Editing a minibinder against a SnoaL-like protein from Microbispora

The target was a SnoaL-like domain-containing protein from an unclassified Microbispora. Its binding site comprised an alanine-rich helix that also carries acidic residues, the neighbouring strand and loops, and a helical region near the C-terminus.

Target sequence: MPATPRDLLDRFQQAMLDFSPDSLADLFADEAIYEFVFWTPHRGPSQRYDGREEIRAGFRAAWGSVSKSPLTGFREVCVHETADAEVIISEGEMNAVNHATGRPFTSRFVLVLRARDGRIVHLRDYSDVLRTAAGLGRLTQLFDQVHAESAL

Starting binder, 91 residues: MRLSREEAARRFLRIIDAAAEALGIDPDELRELVEDFADSLLSADDDDDDDDDERAAAAFQRAIETILYNWYFANGDPGLRRALEELRRER

Folding the sequences together gives this model.
Amino acid sequence: MPATPRDLLDRFQQAMLDFSPDSLADLFADEAIYEFVFWTPHRGPSQRYDGREEIRAGFRAAWGSVSKSPLTGFREVCVHETADAEVIISEGEMNAVNHATGRPFTSRFVLVLRARDGRIVHLRDYSDVLRTAAGLGRLTQLFDQVHAESAL
Amino acid sequence: MRLSREEAARRFLRIIDAAAEALGIDPDELRELVEDFADSLLSADDDDDDDDDERAAAAFQRAIETILYNWYFANGDPGLRRALEELRRER
Repeated sequence: MPATPRDLLDRFQQAMLDFSPDSLADLFADEAIYEFVFWTPHRGPSQRYDGREEIRAGFRAAWGSVSKSPLTGFREVCVHETADAEVIISEGEMNAVNHATGRPFTSRFVLVLRARDGRIVHLRDYSDVLRTAAGLGRLTQLFDQVHAESAL
Repeated sequence: MRLSREEAARRFLRIIDAAAEALGIDPDELRELVEDFADSLLSADDDDDDDDDERAAAAFQRAIETILYNWYFANGDPGLRRALEELRRER
């Protein structure tokens, strides 16, 4: 039996908790798209990854810069079925810790996930970039990137 | 001011070295991450026979910028900010 969209969402959340680029990428179809809807910049490939191997390489690179994930859990996850059987929408609370200060924080997300043949073919990640950056103490870094994009 | 091809390559290597130093990691490890990501970009876009060197350079640039931005956001290090500024001066 192929994984359902709900099965794939559950595995996606677990791969994020496991901090595992391989477990994450393996959920996606060979030519799947991962979109970071609210994350900038437009000057690089940061808005999306095209294909399973680009997803793998992108998360391997991103997560390789830190020894420990800030992510500690998810709460109040609500899954909405849609009129298109391939598409579900998930929303909820992301729980995290700023390891530099030891302070816990939360953020929120919406994911629009399309599944086909037991794989994710398209994921739109509407994570709250402002609350996430604030919790991590990275507002300056976020705004520097916005300024760099404006200079283009 | 347009740099020569050799000067551009030296600039990329300096950027990789500076970023690795800022994070205290092996520059060969960072180079491998950049190369792996660049290779993934080329595989996704590999149907075109035109100017493979130009496409490889663009993929390499995209990979470096993506990694440096993600690492600057994750770490906040001023050396990573400077590396990003240096990289973007070439665009």

The starting binder met the target through its second, third and fourth helices. All structures and binding outcomes described here came from computation, and none was measured. Each round edited the best design so far, called the reference, and was compared with it.

Round 1 tried Ala74Val in the binder's third helix, where the alanine's backbone hydrogen-bonded to target Arg138. The variant ranked worse and was dropped. It could not be placed reliably on the target, so its contacts were unknown, but branched valine may have suited this helix end less well than alanine.

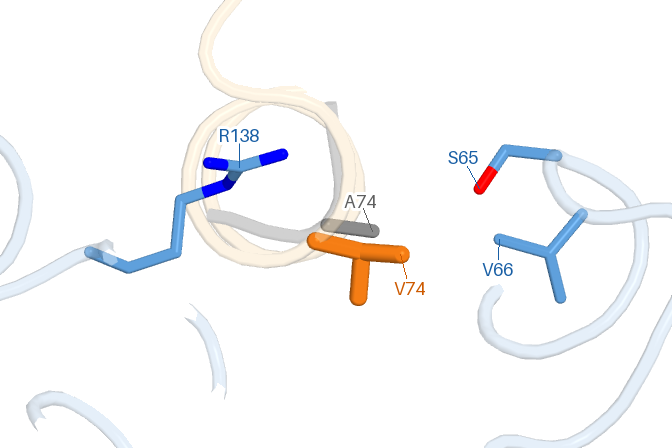
Binder edit Ala74Val near target Ser65, Val66 and Arg138, with the old side chain gray, the new one orange and target residues blue. In every panel, a dashed line is a polar contact in that particular model; the text goes by what most predictions agree on, which may be fewer bonds.

Round 2 made Phe73Asp next door. The phenylalanine lay against target Trp39, Ala133, Leu136 and Arg138, and its backbone hydrogen-bonded to that arginine. Predicted binding became far weaker, with no dependable bound arrangement. A short, charged aspartate was probably a poor substitute for a ring covering a largely nonpolar patch.

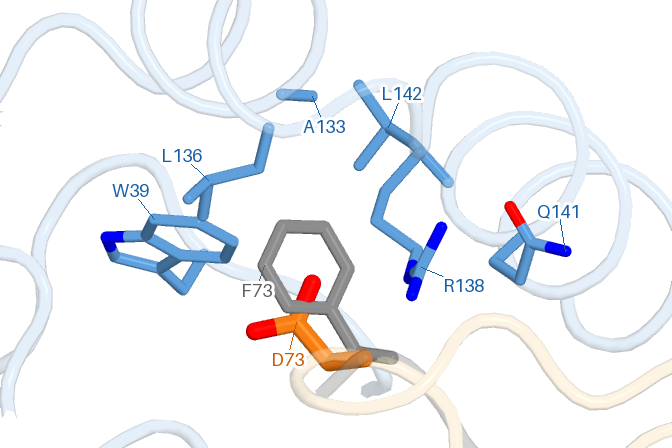
Phe73Asp, overlaid on the reference pose, with target Trp39, Ala133, Leu136 and Arg138.

In round 3, Tyr72Gln replaced a third-helix tyrosine that rested on target Gln141 and Asp144 and hydrogen-bonded to the latter. This ranked far worse, and the binder's position became uncertain. Glutamine can also donate a hydrogen bond, but it likely lacked the reach and broad surface of tyrosine.

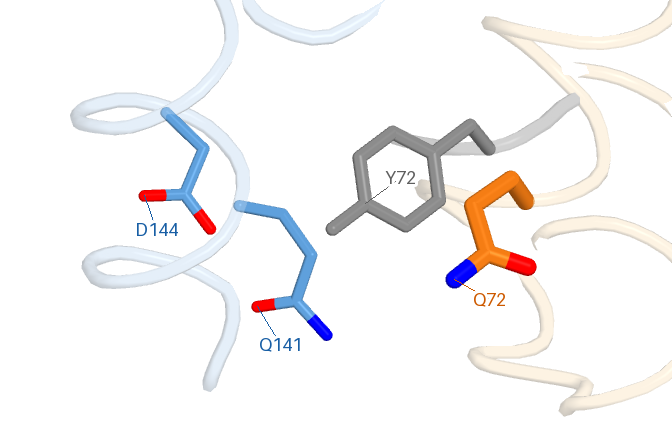
Tyr72Gln beside target Gln141 and Asp144.

Round 4 introduced Ala74Arg, at the alanine whose backbone bonded to target Arg138. The edit was expected to hurt badly, more than valine had. No trustworthy complex emerged, although crowding and repulsion from the target's arginine were both plausible causes.

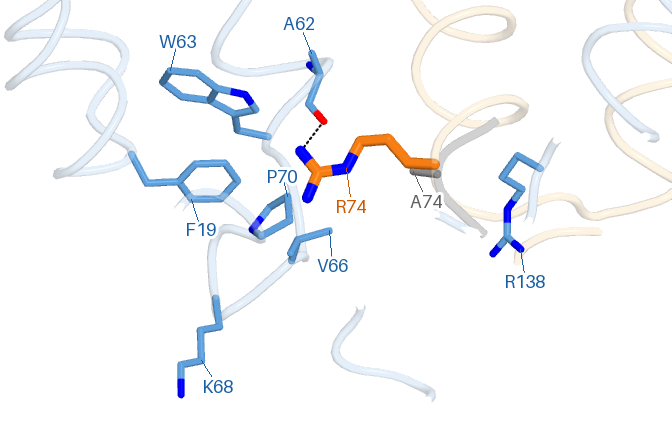
Ala74Arg with target residues including Trp63, Val66 and Arg138.

Round 5 tested Tyr72Phe, removing only the hydroxyl from the tyrosine that contacted target Gln141 and Asp144. The variant was predicted to bind far worse and had no well-defined placement. Read with round 3, this suggested that the position needed both the ring and the hydroxyl's bond to target Asp144.

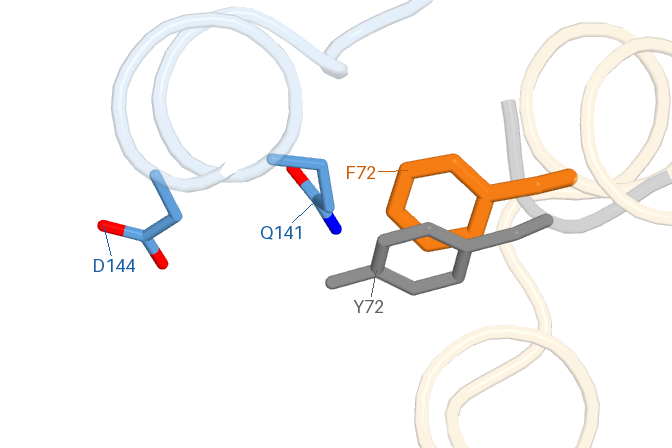
Tyr72Phe beside target Gln141 and Asp144.

Round 6 paired Leu33Ile with Ala74Ser. The leucine, in the second helix, grazed target Arg60 and Ala61, while the alanine had its backbone bond to target Arg138. The pair ranked worse. The isoleucine settled against target Ala61, and the serine kept the backbone bond and added a hydrogen bond to target Ser65. These contacts did not explain the decline, and neither edit could be blamed alone.

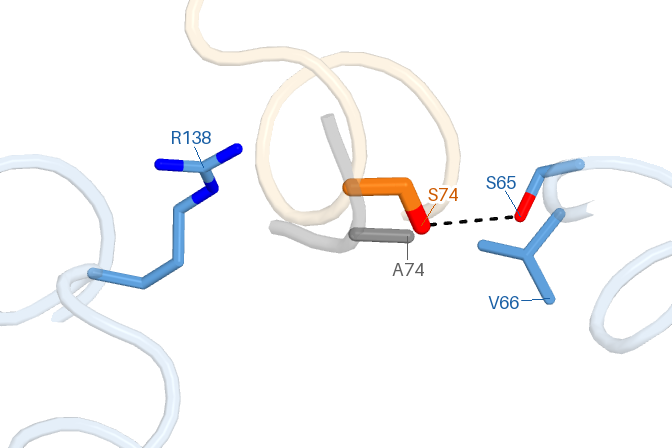
Ala74Ser among target Ser65, Val66 and Arg138.

Round 7 combined Tyr69Lys and Phe73Arg in the third helix. The tyrosine touched target Pro41 and Gln145, and the phenylalanine covered the patch around target Trp39 and Leu136. The modelled interaction got much weaker, leaving no credible pose. Trading both rings for flexible, charged chains probably sacrificed nonpolar packing, though their separate costs were unknown.

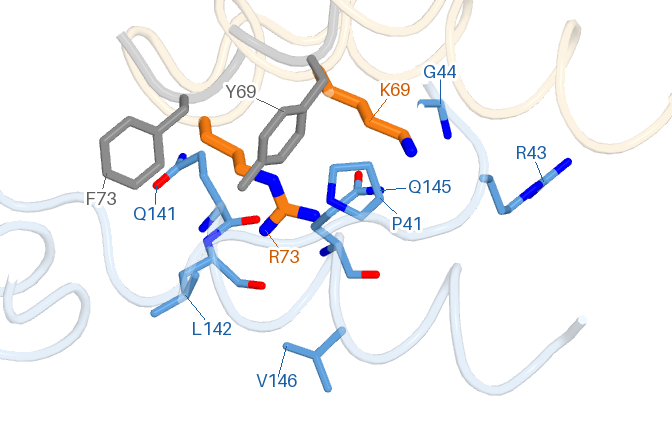
Tyr69Lys and Phe73Arg, overlaid on the reference pose, near target Pro41, Leu142 and Gln145.

Round 8 brought Tyr69Gln and Arg81Ile. The tyrosine leaned on target Pro41 and Gln145, and the arginine, in the fourth helix, formed a salt bridge with target Asp144. Together the edits were predicted to weaken binding. The geometry was too uncertain to read, so the missing ring, the missing charge or both could have been responsible.

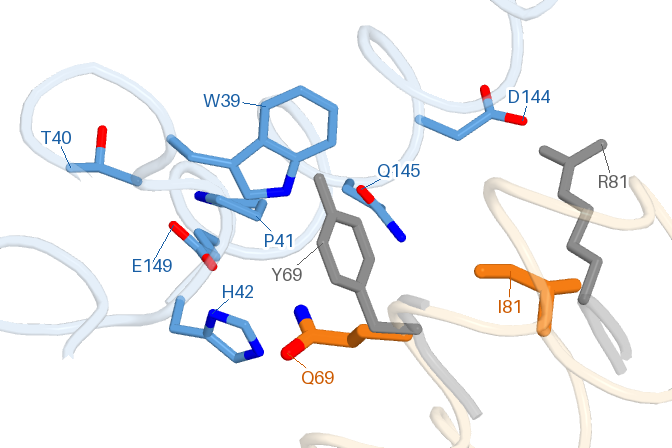
Tyr69Gln and Arg81Ile near target Pro41, Asp144 and Gln145.

In round 9, Arg88Ala shortened a fourth-helix side chain that hydrogen-bonded to target Gln145. It ranked worse. The alanine made no lasting contact, presumably because it could not reach, and a new contact between binder Ser40 and target Glu54 apparently did not compensate.

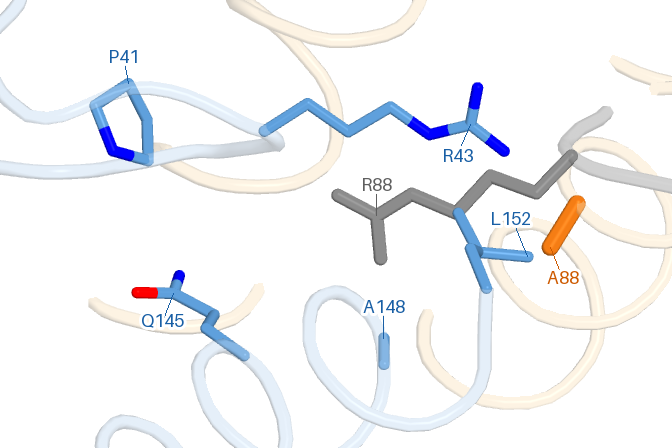
Arg88Ala with target Gln145, Ala148 and Leu152.

Round 10 made Arg62Val in the third helix, where the arginine touched target Pro45 and formed a salt bridge with target Glu54. Predicted binding was essentially unchanged, and the reference was retained. Valine kept the proline contact but lost the bridge. That bridge may have contributed little overall, as often happens when water competes for surface charges.

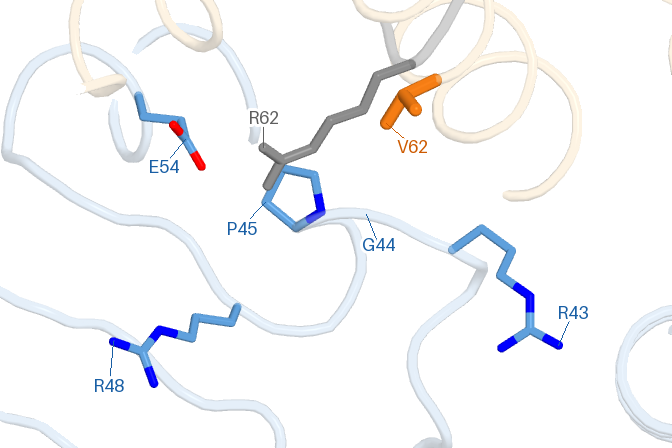
Arg62Val near target Pro45, Arg48 and Glu54.

Round 11 joined Arg62Leu to Asn75Leu. The arginine engaged target Pro45 and Glu54, and the asparagine, at the end of the third helix, bonded through its backbone to target Arg138. The design ranked far worse and could not be positioned with confidence. Since valine had been tolerated at binder position 62, suspicion fell more on losing asparagine, which often suits helix ends, but that edit was not isolated.

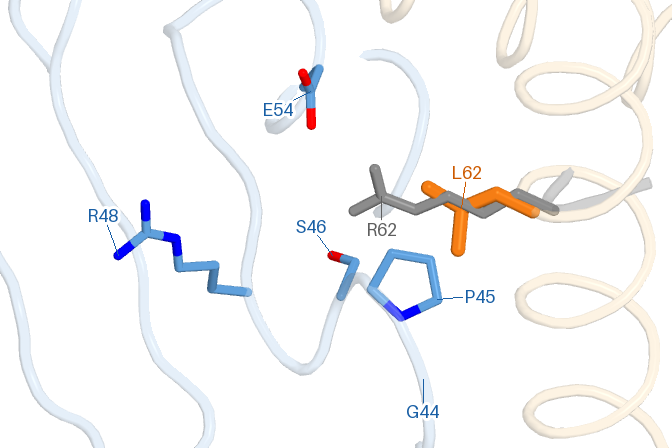
Arg62Leu near target Pro45, Arg48 and Glu54.

Round 12 tried Glu65Asp at a third-helix position with no persistent target contact. It was predicted to weaken binding greatly, and no reliable complex was obtained. The contacts offered no explanation. Aspartate favors helices less than glutamate does, so it may have unsettled the helix carrying much of the interface.

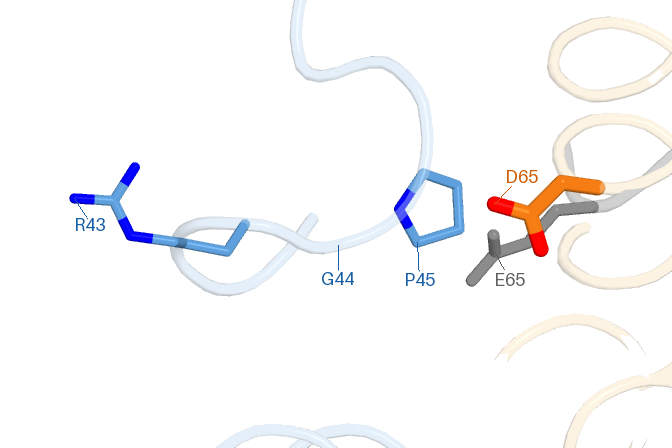
Glu65Asp with target Arg43, Gly44 and Pro45.

Round 13, still working from the starting design, made Tyr69Trp at the ring that touched target Pro41 and Gln145. It ranked better and became the reference. Tryptophan lay along target Asp144, Gln145 and Ala148, and its larger face probably covered that helix more fully. Elsewhere, binder Ser40 met target Glu54, binder Asn75 hydrogen-bonded to target Ser65, and binder Arg88 moved its hydrogen bond from target Gln145 to the backbone of target Ala148.

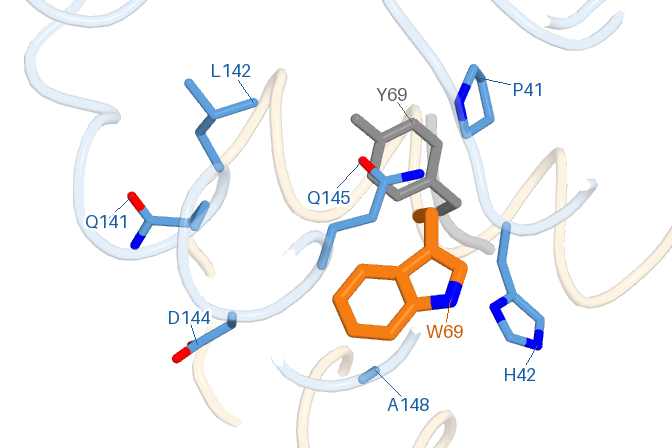
Tyr69Trp among target Pro41, Asp144, Gln145 and Ala148.

Round 14 applied Trp69Glu and Trp71His. Binder Trp69 rested on the target's C-terminal helix, while binder Trp71 hydrogen-bonded to the backbone of target Ala61 and touched target Ser65. The variant was predicted to bind far worse, with its placement unresolved. Lost aromatic surface was a likely cause, and glutamate may also have been repelled by target Asp144, but the edits could not be separated.

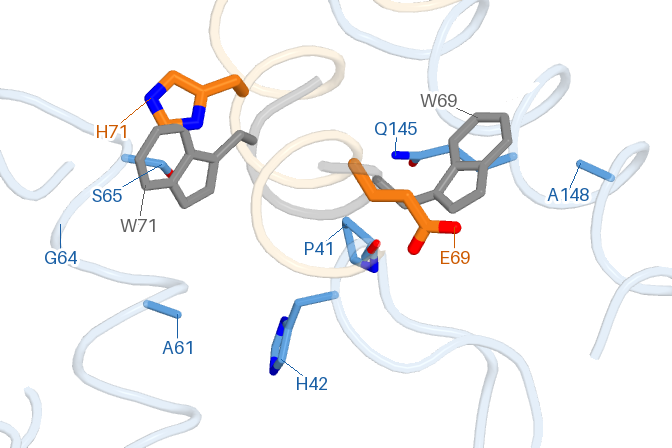
Trp69Glu and Trp71His with target Ala61, Ser65, Gln145 and Ala148.

Round 15 combined Asp46Arg, in a binder loop without regular target contact, and Ala74Val, at the backbone bond to target Arg138. The modelled interaction got weaker. The new arginine also stayed unengaged, while valine kept the backbone bond and touched target Val66. Given round 1, valine was the likelier culprit, and its added contact may have reflected crowding.

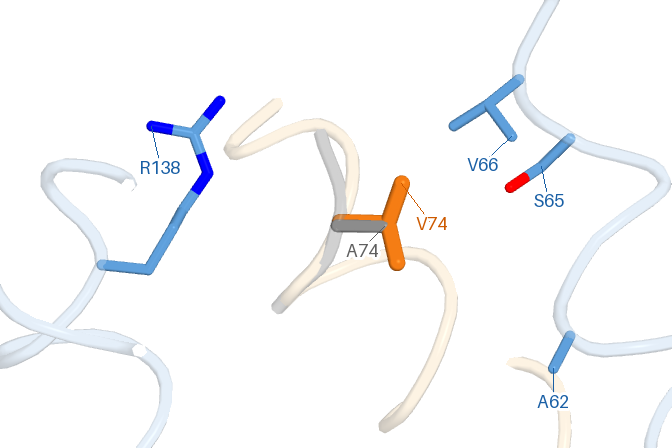
Ala74Val among target Ala62, Ser65, Val66 and Arg138.

Round 16 tested Asn70Phe with Gly76Asp. The third-helix asparagine brushed target Pro41 and Ala62, and the glycine in the following loop lightly met target Arg138 and Gln141. This ranked far worse. Phenylalanine contacted target Ala61 and Ala62, and aspartate pressed against target Arg138 and Gln141, hydrogen-bonding to the latter. Binder Ala74 gained contact with target Ser65, and binder Asn75 switched its bond with that serine to the serine's backbone. However, binder Asn75 lost its backbone bond to target Arg138, and binder Arg88 lost its bond to target Ala148. The added bulk may have displaced more useful interactions than it created.

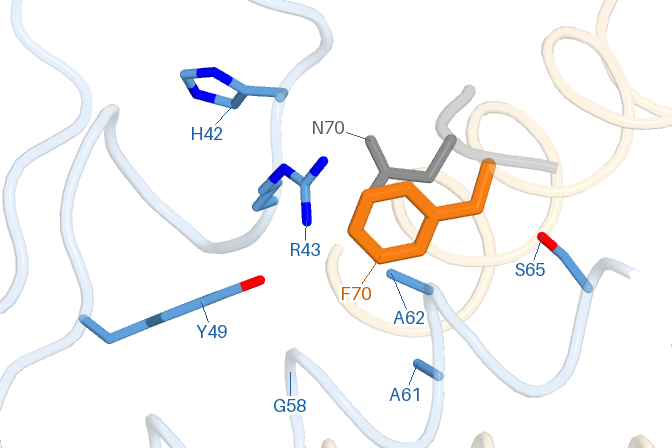
Asn70Phe near target Ala61, Ala62 and Ser65.

Round 17 added Leu41Ser and Gln61Ile to the reference from round 13. The second-helix leucine lay against target Glu54, and the third-helix glutamine had no consistent partner on the target. The pair was predicted to strengthen binding, and both edits were carried forward. Serine hydrogen-bonded to target Glu54, plausibly suiting a carboxylate better than leucine had. Isoleucine stayed off the interface, though an effect within the binder remained possible. Binder Ser40 also reached target Glu53, and binder Arg62 bonded to the backbone of target Arg48. Binder Leu33 lost contact with target Arg60, and binder Asn75 lost its bond to target Ser65.

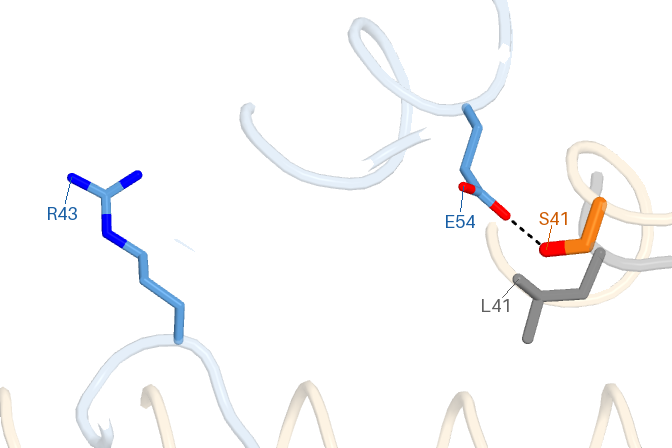
Leu41Ser beside target Arg43 and Glu54.

Round 18 made Ser40Ala and Ile67Thr. The second-helix serine sat against target Glu53 and Glu54, and the third-helix isoleucine against target Ala61. The variant ranked better and became the reference. Both new residues kept those partners, while binder Ile25, Leu33 and Asn70 gained contacts with target Ser65, Arg60 and Ala62, respectively. Alanine may have steadied its helix, and the smaller threonine may have allowed a closer approach, but neither could be credited alone.

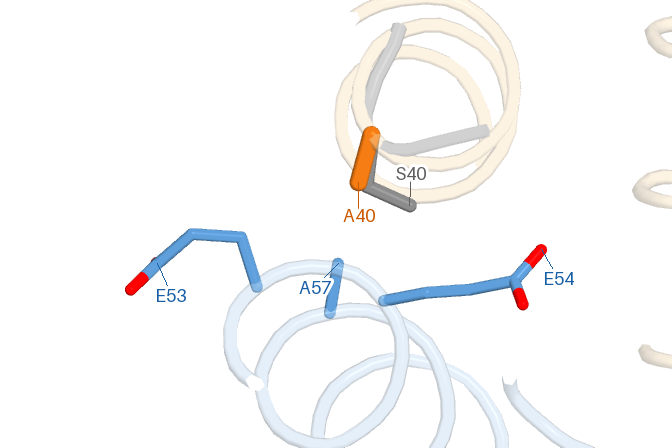
Ser40Ala beside target Glu53, Glu54 and Ala57.

The best design overall came from round 18 and carried Ser40Ala, Leu41Ser, Gln61Ile, Ile67Thr and Tyr69Trp. It ranked far better than the start, and its interface was predicted with confidence.

Final binder sequence: MRLSREEAARRFLRIIDAAAEALGIDPDELRELVEDFADASLSADDDDDDDDDERAAAAFIRAIETTLWNWYFANGDPGLRRALEELRRER

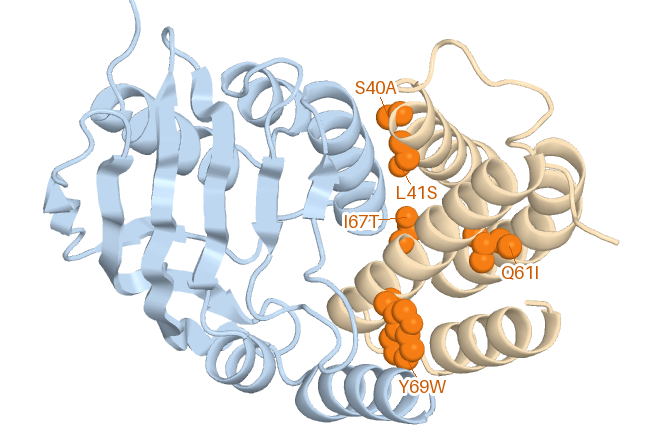
The whole final complex, with the target pale blue, the binder pale orange and side chains that differ from the start as orange spheres.

For this target, the predictions favored a cluster of aromatic residues on the binder's third helix. Binder position 73 did best with phenylalanine over target Trp39, Ala133 and Leu136, and position 72 with tyrosine, its hydroxyl directed at target Asp144. Position 69 preferred tryptophan along the target's C-terminal helix. Binder Trp71, against target Ala61 and Ser65, also looked worth keeping, although it was never changed alone. The backbone of binder residues 73 to 75 held target Arg138, an arrangement that fared best with a small alanine at 74 and with Asn75 and Gly76 left in place.

Around that core, the predictions favored binder Arg88 reaching the C-terminal helix and, less certainly, binder Arg81 pairing with target Asp144. The best design also had a small side chain at binder position 40 and a hydrogen-bond donor at 41 near target Glu54, plus threonine at 67 against target Ala61, all supported only by paired edits. Binder Phe37 covered target Tyr49, Ala57 and Gly58 but went untested, while the salt bridge from binder Arg62 appeared dispensable in the starting design.

The predictions disfavored replacing the aromatic residues with charged or smaller polar ones, enlarging binder position 74, adding bulk at 70 and 76 together, and shortening binder Glu65 to aspartate. Neither a conservative substitution nor an extra contact guaranteed that predicted binding would hold up.